The target is the C-terminal domain of a MucB/RseB family protein from the Pseudomonas syringae group. Its binding site spreads over several β-strands and the adjoining loops, mixing nonpolar side chains with charged ones. The binder is a 121-residue nanobody. All structures and outcomes described here come from computation, and none has been measured.

Target sequence: MAWHSDWLPPGFEVSSSSVRKDPATQSSVTRLMYGDGLAQFSVFVEVVKGASSSDIRTQLGPTVAVSRRLTTPQGDMMVTVVGEGPMGTAERIALSMRNDETPVKK

Starting nanobody: QVQLQESGGGVVGPGGSLRLACAFSGRTSGLLSMAWFRQTPGEERDFVAAILLLGDSTSYGDFVEGRFTITRDNAKNTVNLQMNFLKPEDTADYYCAAGDIPFFGRDKDYWGQGTQVTVSS

The predicted pose of the binder on its target:
Amino acid sequence: MAWHSDWLPPGFEVSSSSVRKDPATQSSVTRLMYGDGLAQFSVFVEVVKGASSSDIRTQLGPTVAVSRRLTTPQGDMMVTVVGEGPMGTAERIALSMRNDETPVKK
Amino acid sequence: QVQLQESGGGVVGPGGSLRLACAFSGRTSGLLSMAWFRQTPGEERDFVAAILLLGDSTSYGDFVEGRFTITRDNAKNTVNLQMNFLKPEDTADYYCAAGDIPFFGRDKDYWGQGTQVTVSS
Repeated sequence: MAWHSDWLPPGFEVSSSSVRKDPATQSSVTRLMYGDGLAQFSVFVEVVKGASSSDIRTQLGPTVAVSRRLTTPQGDMMVTVVGEGPMGTAERIALSMRNDETPVKK
Repeated sequence: QVQLQESGGGVVGPGGSLRLACAFSGRTSGLLSMAWFRQTPGEERDFVAAILLLGDSTSYGDFVEGRFTITRDNAKNTVNLQMNFLKPEDTADYYCAAGDIPFFGRDKDYWGQGTQVTVSS
């Protein structure tokens, strides 16, 4: 239903949140923005459309990107975190992403 | 603000290969990824492949099965799709797309006009 991060760096809050659903394919894209007024990270959650997607950890100058494939009861999702900031922060945000409808095992 | 132009489509027999190119120009700051989609008449655009512009990380649609490779050529400002072992079911219009949605989402900011690929026996 609604995606969020269970952990954020001190002072970080969600500054925007949107979900766009494609009624023809049942696919959705969640877009979140987290920030503290100085730094920001964008987070995207997409329904995975292929088996060959791999986790990503890359940096170009001050910009970092991390993607992780997550398994949920509704299927696999790809979480992508992009921002200017420490790689470790992006990685931890990606690892902390949760859907409000938590899997039964948890 | 971003212009996309596909090329490289054509007619090929089953098992053949084609290489599509997508030239991009205009204001590209802020773009996160480029992707290829395909469409047959009467159907919605279907995801083929995507590549992040921050690195060369890629993803592919289920039907690709290792036959296609997306790559980026920064010197030519192109994103290319190498298509091998083509099947009749790969016949479609192929579209290049770009935006800030990383991989699979169809709601891209920019689209090319498409290039036709026909695989016929």

Numbering runs sequentially along each chain, without an antibody scheme. Mutations are always in the binder, and each variant is built from and compared with the current lead, the best design so far.

## Variant 1: Ser57Arg/Phe104Asp

Ser57, in CDR2, touches target Ile56. Phe104, in CDR3, lies against target Glu46, Val48 and Met78, and its backbone hydrogen-bonds to Glu46. In this model, Ser57Arg/Phe104Asp appears to leave the binder far worse at binding. No reliable pose emerges. Aspartate would put a negative charge beside Glu46, and arginine a bulky cation beside Ile56, so either could be responsible.

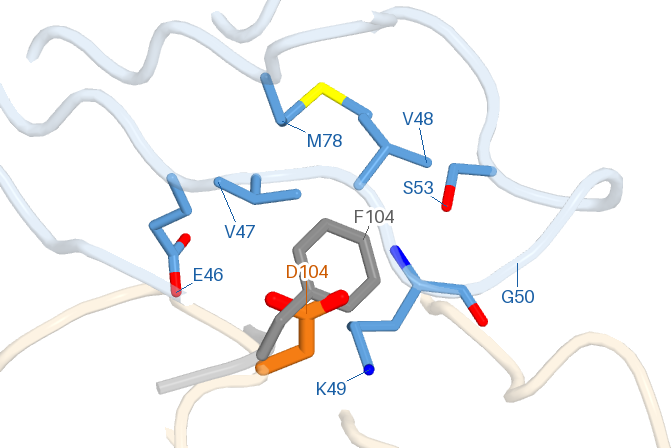
Phe104Asp laid onto the earlier pose near target Glu46, Val48 and Met78, with the old side chain gray, the new one orange and target residues blue. In every panel, a dashed line is a polar contact in that particular model; the text follows the consensus of the predictions, so the two can differ.

## Variant 2: Leu52Phe/Thr58Ile

Neither Leu52 nor Thr58, both in CDR2, makes steady contact with the target. With Leu52Phe/Thr58Ile, the complex is predicted to be about as stable as before. Phe52 reaches target Ile56 and Ala65, and Ile58 forms a backbone-to-backbone hydrogen bond with target Ser54. However, binder Leu54 loses target Thr63 and binder Tyr60 loses its bond to target Ser52, so gains and losses may cancel.

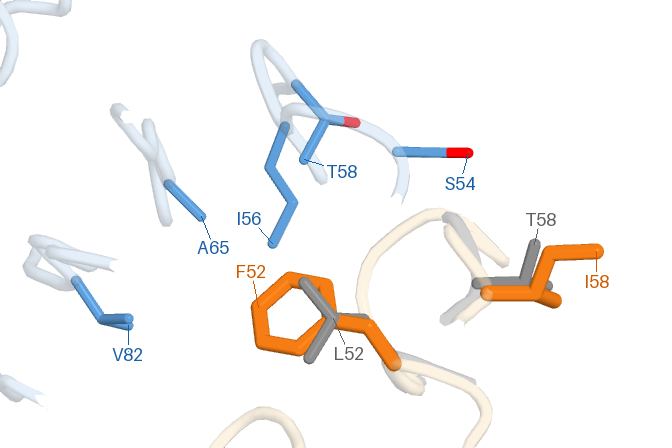
Leu52Phe/Thr58Ile with target Ser54, Ile56 and Ala65.

## Variant 3: Leu52Gly

Leu52Gly removes a side chain that has no consistent partner on the target. The variant is predicted to be a far weaker binder than the current lead, and the model cannot place it with confidence. Lost contacts do not explain this. Leucine may instead support the shape of CDR2 or its neighboring loops, which a flexible glycine could not do.

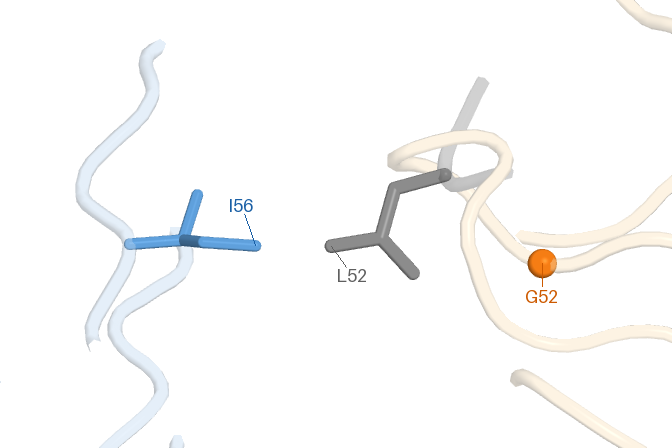
Leu52Gly beside target Ile56.

## Variant 4: Leu52Val

Leu52Val replaces the same leucine, largely clear of the target, with a shorter, β-branched residue. Predicted affinity falls sharply. Val52 does touch target Ile56, so nonpolar character and a new contact are not enough. The position may need leucine's length or shape.

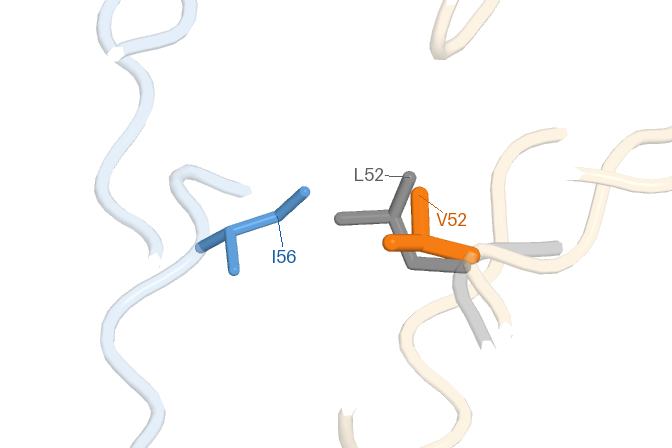
Leu52Val beside target Ile56.

## Variant 5: Asp100Ser/Arg106Phe

In CDR3, Asp100 forms a salt bridge with target Arg31, and Arg106 forms one with target Asp22. Asp100Ser/Arg106Phe appears in the model to leave the binder worse at binding. Ser100 still hydrogen-bonds to Arg31, and Phe106 rests against target Lys21 and Asp22. These neutral contacts probably fail to replace the charge pairs, though the cost of each mutation cannot be separated.

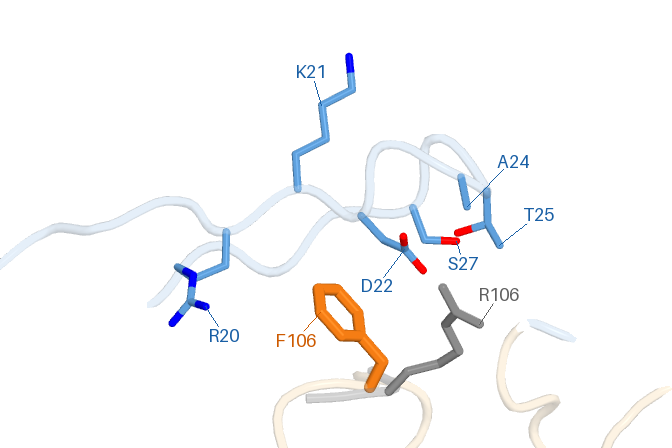
Arg106Phe with target Lys21 and Asp22.

## Variant 6: Gly105Ser

Gly105, in CDR3, hydrogen-bonds through its backbone to target Glu46. If the binder acquires Gly105Ser, the complex is expected to be more stable, and this variant becomes the current lead. Ser105 keeps the same bond and adds no new partner, so the contacts do not explain the gain. Serine is less flexible than glycine and may help hold the loop in its binding shape.

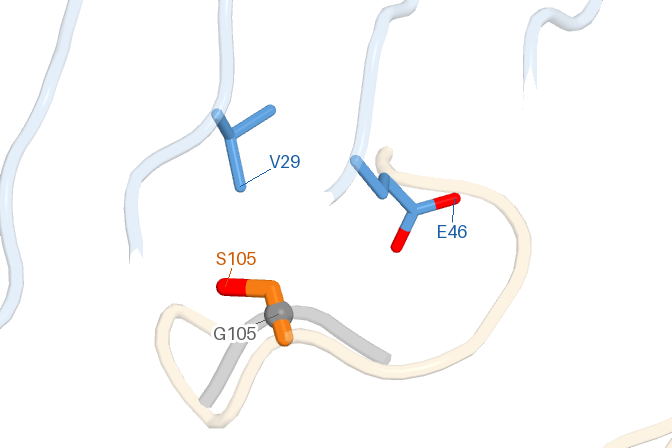
Gly105Ser with target Val29 and Glu46.

## Variant 7: Asp107Gln

Asp107, in CDR3, forms a salt bridge with target Arg20. The Asp107Gln variant is predicted to bind about as strongly as the current lead and is not kept. Gln107 lies along Arg20 and hydrogen-bonds to both its side chain and its backbone, while binder Ser59 gains a bond to target Ser53. These polar contacts seem to make up for the lost charge.

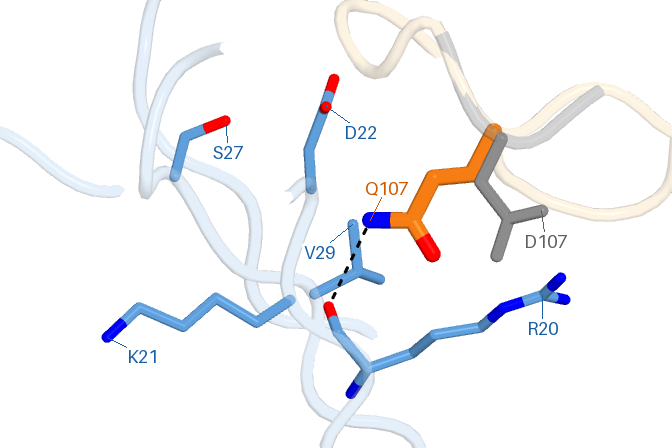
Asp107Gln with target Arg20, Lys21 and Asp22.

## Variant 8: Asp107Gly

Asp107Gly removes the side chain that pairs with target Arg20. The binder's computed affinity falls. Gly107 only grazes the arginine. Set beside the glutamine result, this suggests that the position needs a side chain able to engage Arg20, whether charged or neutral.

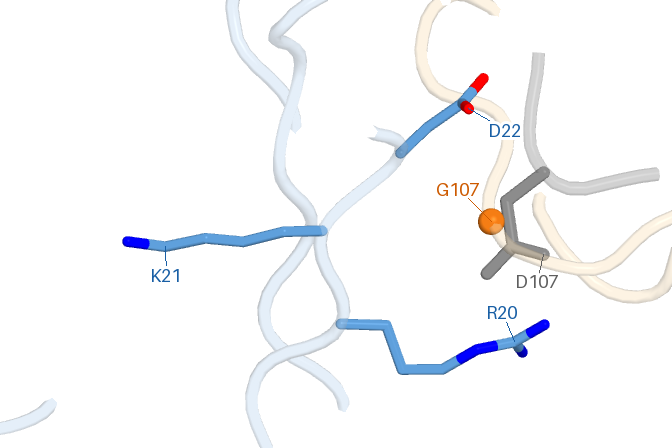
Asp107Gly with target Arg20, Lys21 and Asp22.

## Variant 9: Leu52Phe

Leu52, which in the current lead just brushes target Ile56, is now changed to phenylalanine alone. In this model, Leu52Phe leaves the binder about equally good at binding, and it is not kept. The ring meets target Ile56, Ala65 and Thr80, and binder Ser59 touches target Ser53. Binder Leu54, however, loses target Thr58, Thr63 and Val64. The ring apparently gains its place at its neighbor's expense.

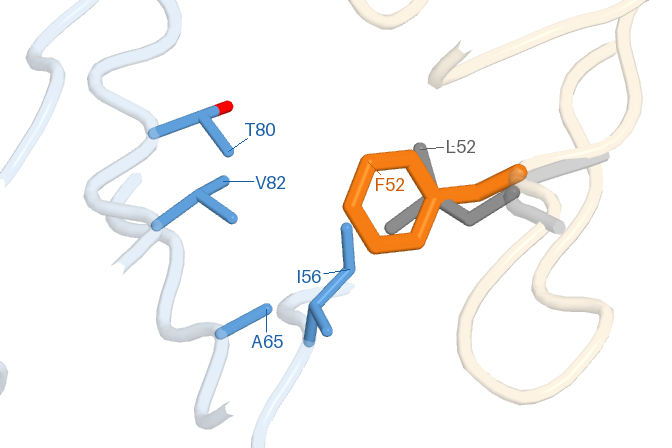
Leu52Phe with target Ile56, Ala65 and Thr80.

## Variant 10: Leu52Trp

Leu52Trp puts a still larger ring where leucine skims target Ile56. With this mutation, the complex is predicted to be much less stable. Trp52 contacts target Ile56, Ala65, Thr80 and Val82, while binder Leu54 loses the same partners as it does beside phenylalanine. The contacts alone do not account for the difference, but the indole may be too bulky to fit without strain.

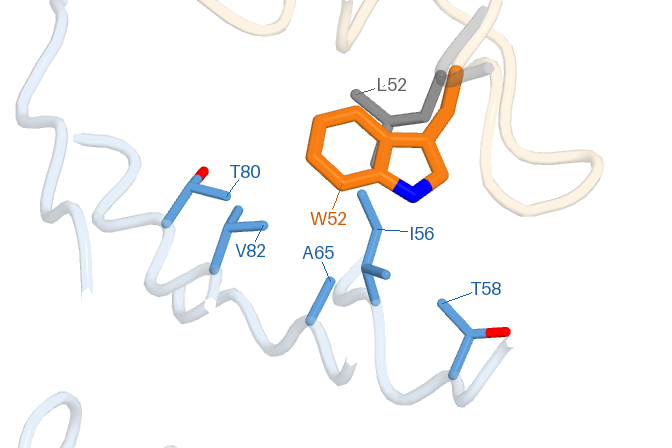
Leu52Trp with target Ile56, Ala65, Thr80 and Val82.

## Variant 11: Arg106Tyr/Asp107Val

Arg106 and Asp107 form salt bridges with target Asp22 and Arg20, respectively. The Arg106Tyr/Asp107Val variant is predicted to be a weaker binder than the current lead. The pose shifts, bringing Tyr106 against target Glu46, Val48 and Lys49, and Val107 against target Arg20, Asp22 and Ser27 through Val29. The binder's framework makes new contacts with target Ala24 through Gln26, but binder Leu32 loses target Val82 and binder Leu54 loses target Thr63. The charge pairs may help fix the nanobody's orientation.

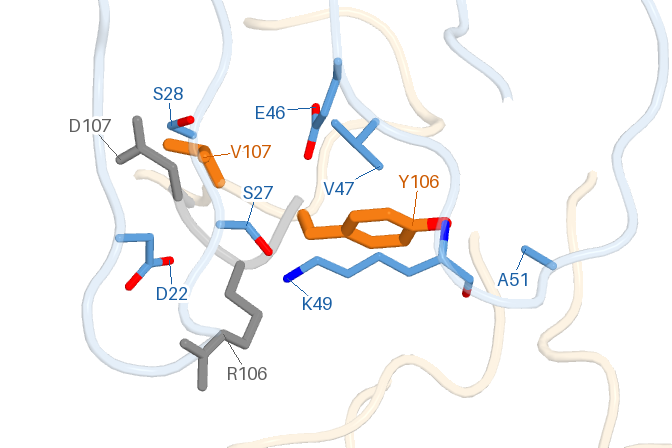
Arg106Tyr/Asp107Val, with the old binder laid onto the new pose, near target Asp22, Ser27, Glu46 and Lys49.

## Variant 12: Ser57Ala/Ser59Asn

Ser57 touches target Ile56, and nearby Ser59 hydrogen-bonds to the backbone of target Ser52. With Ser57Ala/Ser59Asn, predicted affinity rises, and both mutations join Gly105Ser in the current lead. Ala57 keeps the Ile56 contact, while Asn59 bonds to target Ser53 instead. A methyl group may suit isoleucine better than a hydroxyl does, and the amide may reach the polar loop more easily, but neither mutation is tested alone.

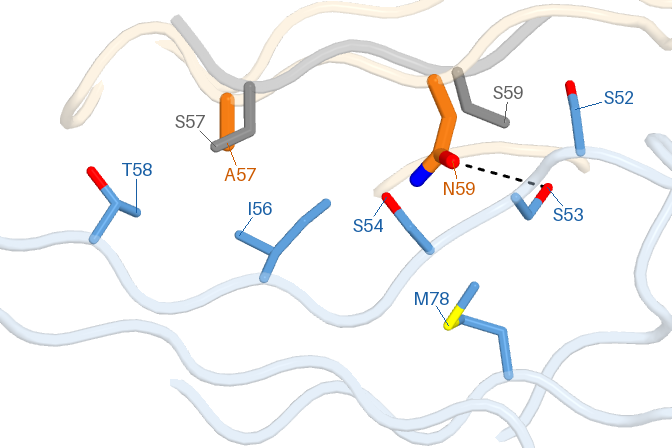
Ser57Ala/Ser59Asn with target Ser52, Ser53 and Ile56.

## Variant 13: Leu52Ser/Ile101Val

Leu52 now lightly touches target Thr58 and Ala65, while Ile101, in CDR3, sits against target Val29, Phe44 and Glu46. In the model, Leu52Ser/Ile101Val leaves the binder much worse at binding. No dependable bound arrangement is found. The result matches those for other small residues at position 52, although shortening Ile101 could also contribute.

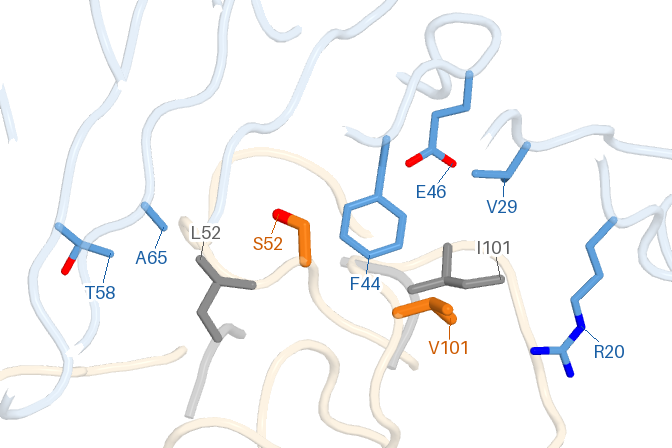
Leu52Ser/Ile101Val with target Val29, Phe44, Glu46, Thr58 and Ala65.

## Variant 14: Phe104Leu/Arg106Leu

Phe104 covers target Glu46, Val48, Lys49 and Met78, and Arg106 pairs with target Asp22. If the binder takes on Phe104Leu/Arg106Leu, the complex is expected to be far less stable. Leu104 keeps the backbone bond to Glu46 and most of its neighbors, trading Lys49 for Ala51, while Leu106 scarcely reaches target Thr25. New contacts from binder Phe47, Asn59 and Tyr60 to target Ala51 and Ser52 do not compensate. Losing the ring, the salt bridge or both is the likely cause.

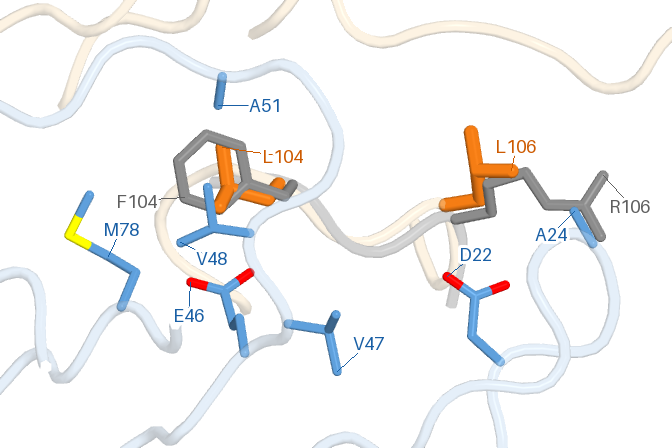
Phe104Leu/Arg106Leu with target Asp22, Glu46, Val48, Ala51 and Met78.

## Variant 15: Leu54Ile

Leu54, in CDR2, rests against target Thr58, Leu60, Thr63 and Ala65. The Leu54Ile variant is predicted to be the stronger binder and becomes the current lead. Ile54 retains those partners, adds target Gln59 and forms a backbone hydrogen bond to Thr58. Branching closer to the main chain may position the loop for that bond while preserving the nonpolar fit.

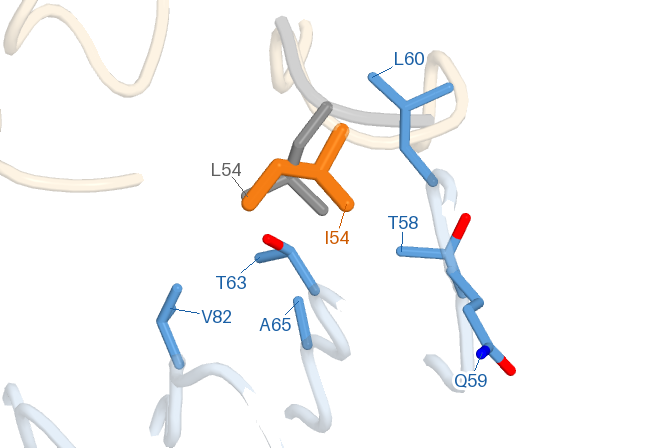
Leu54Ile with target Thr58, Gln59, Leu60, Thr63 and Ala65.

## Variant 16: Ile101Tyr

Ile101 nestles against target Val29, Phe44 and Glu46. With Ile101Tyr, modelled affinity falls. Tyr101 keeps Val29 and Phe44 but loses Glu46, which binder Pro102 now touches, and binder Gly55 gains a backbone bond to target Thr58. A long, flat ring probably fits this spot less snugly than a compact aliphatic group.

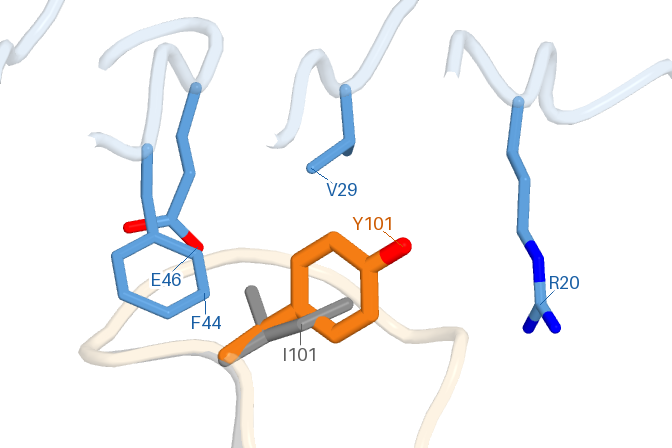
Ile101Tyr with target Val29, Phe44 and Glu46.

## Variant 17: Leu52Tyr

Leu52 makes only glancing contact with target Thr58 and Ala65. In this model, Leu52Tyr appears to leave the binder far worse at binding. Tyr52 presses against Ala65, and binder Asp62 loses its backbone bond with target Lys49. Since phenylalanine is tolerated in earlier leads, the added hydroxyl may be too large or too polar for this space.

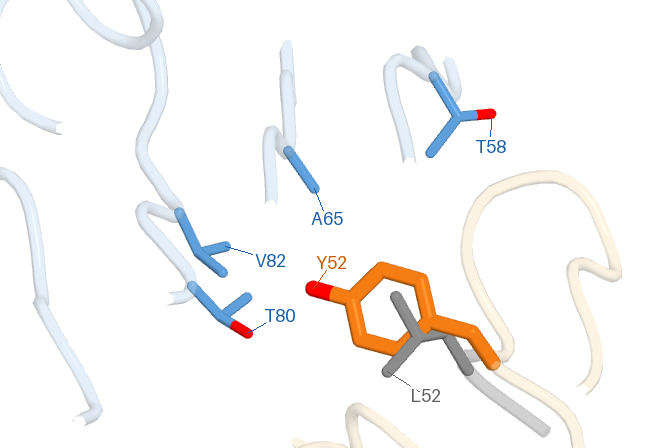
Leu52Tyr with target Thr58, Ala65, Thr80 and Val82.

## Variant 18: Phe104Tyr

Phe104 lies across target Glu46, Val48, Lys49 and Met78, with its backbone bonded to Glu46. Given Phe104Tyr, the complex is predicted to be about as stable as before, and the mutation is not kept. Tyr104 preserves all these contacts, and binder Phe103 gains one with Met78. The ring seems to do the work, with room for a hydroxyl that adds little.

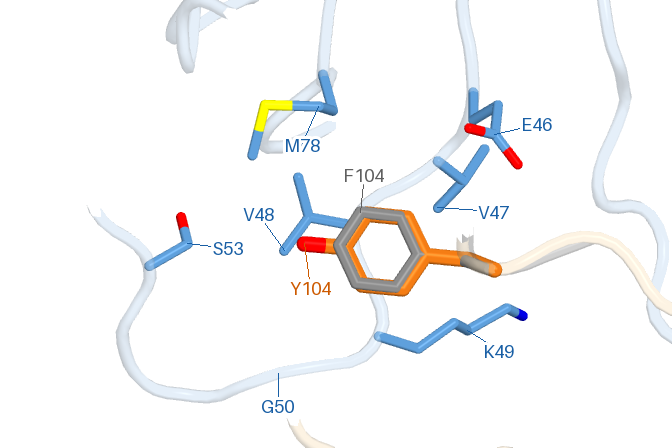
Phe104Tyr with target Glu46, Val48, Lys49 and Met78.

## The final design

The best design is variant 15, which carries Leu54Ile/Ser57Ala/Ser59Asn/Gly105Ser. It is predicted to bind far better than the starting nanobody, and its interface is modelled with confidence.

Final sequence: QVQLQESGGGVVGPGGSLRLACAFSGRTSGLLSMAWFRQTPGEERDFVAAILLIGDATNYGDFVEGRFTITRDNAKNTVNLQMNFLKPEDTADYYCAAGDIPFFSRDKDYWGQGTQVTVSS

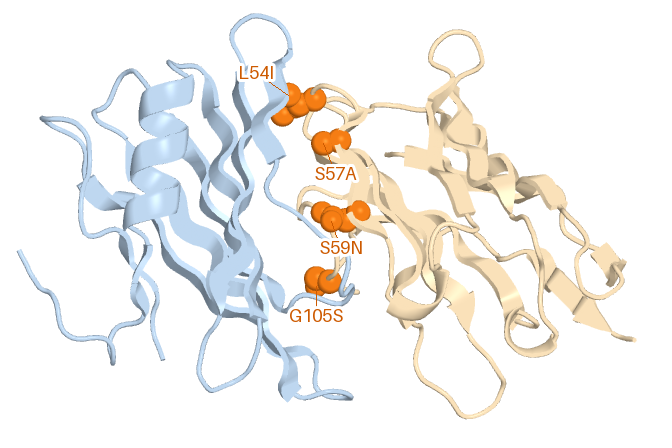
The whole final complex, with the target pale blue, the binder pale orange and side chains that differ from the start as orange spheres.

## What this target wants

The predictions favor a CDR3 with a nonpolar center and polar flanks. Binder Ile101 and Pro102, together with Leu32 of CDR1, cover target Phe44 and its neighbors, while the backbone of binder residues 103 to 105 hydrogen-bonds to target Glu46. Isoleucine is preferred to tyrosine at 101, either phenylalanine or tyrosine serves at 104, and serine is preferred to glycine at 105. On the flanks, binder Asp100, Arg106 and Asp107 pair with target Arg31, Asp22 and Arg20. Glutamine can stand in at 107, but every variant that replaces Arg106 fares worse, always alongside a second mutation.

In CDR2, the predictions favor isoleucine at 54, facing the target stretch from Thr58 to Ala65, and the combination of Ala57 and Asn59, facing target Ile56 and Ser53. Binder position 52 needs leucine or phenylalanine, even though leucine makes little direct contact.

The models argue against small residues, tyrosine or tryptophan at binder position 52, glycine at 107, and nonpolar replacements for the CDR3 charge pairs. Introducing Arg57 and Asp104 together is also disfavored. The predicted gains come from modest changes in side-chain shape that preserve the existing interface.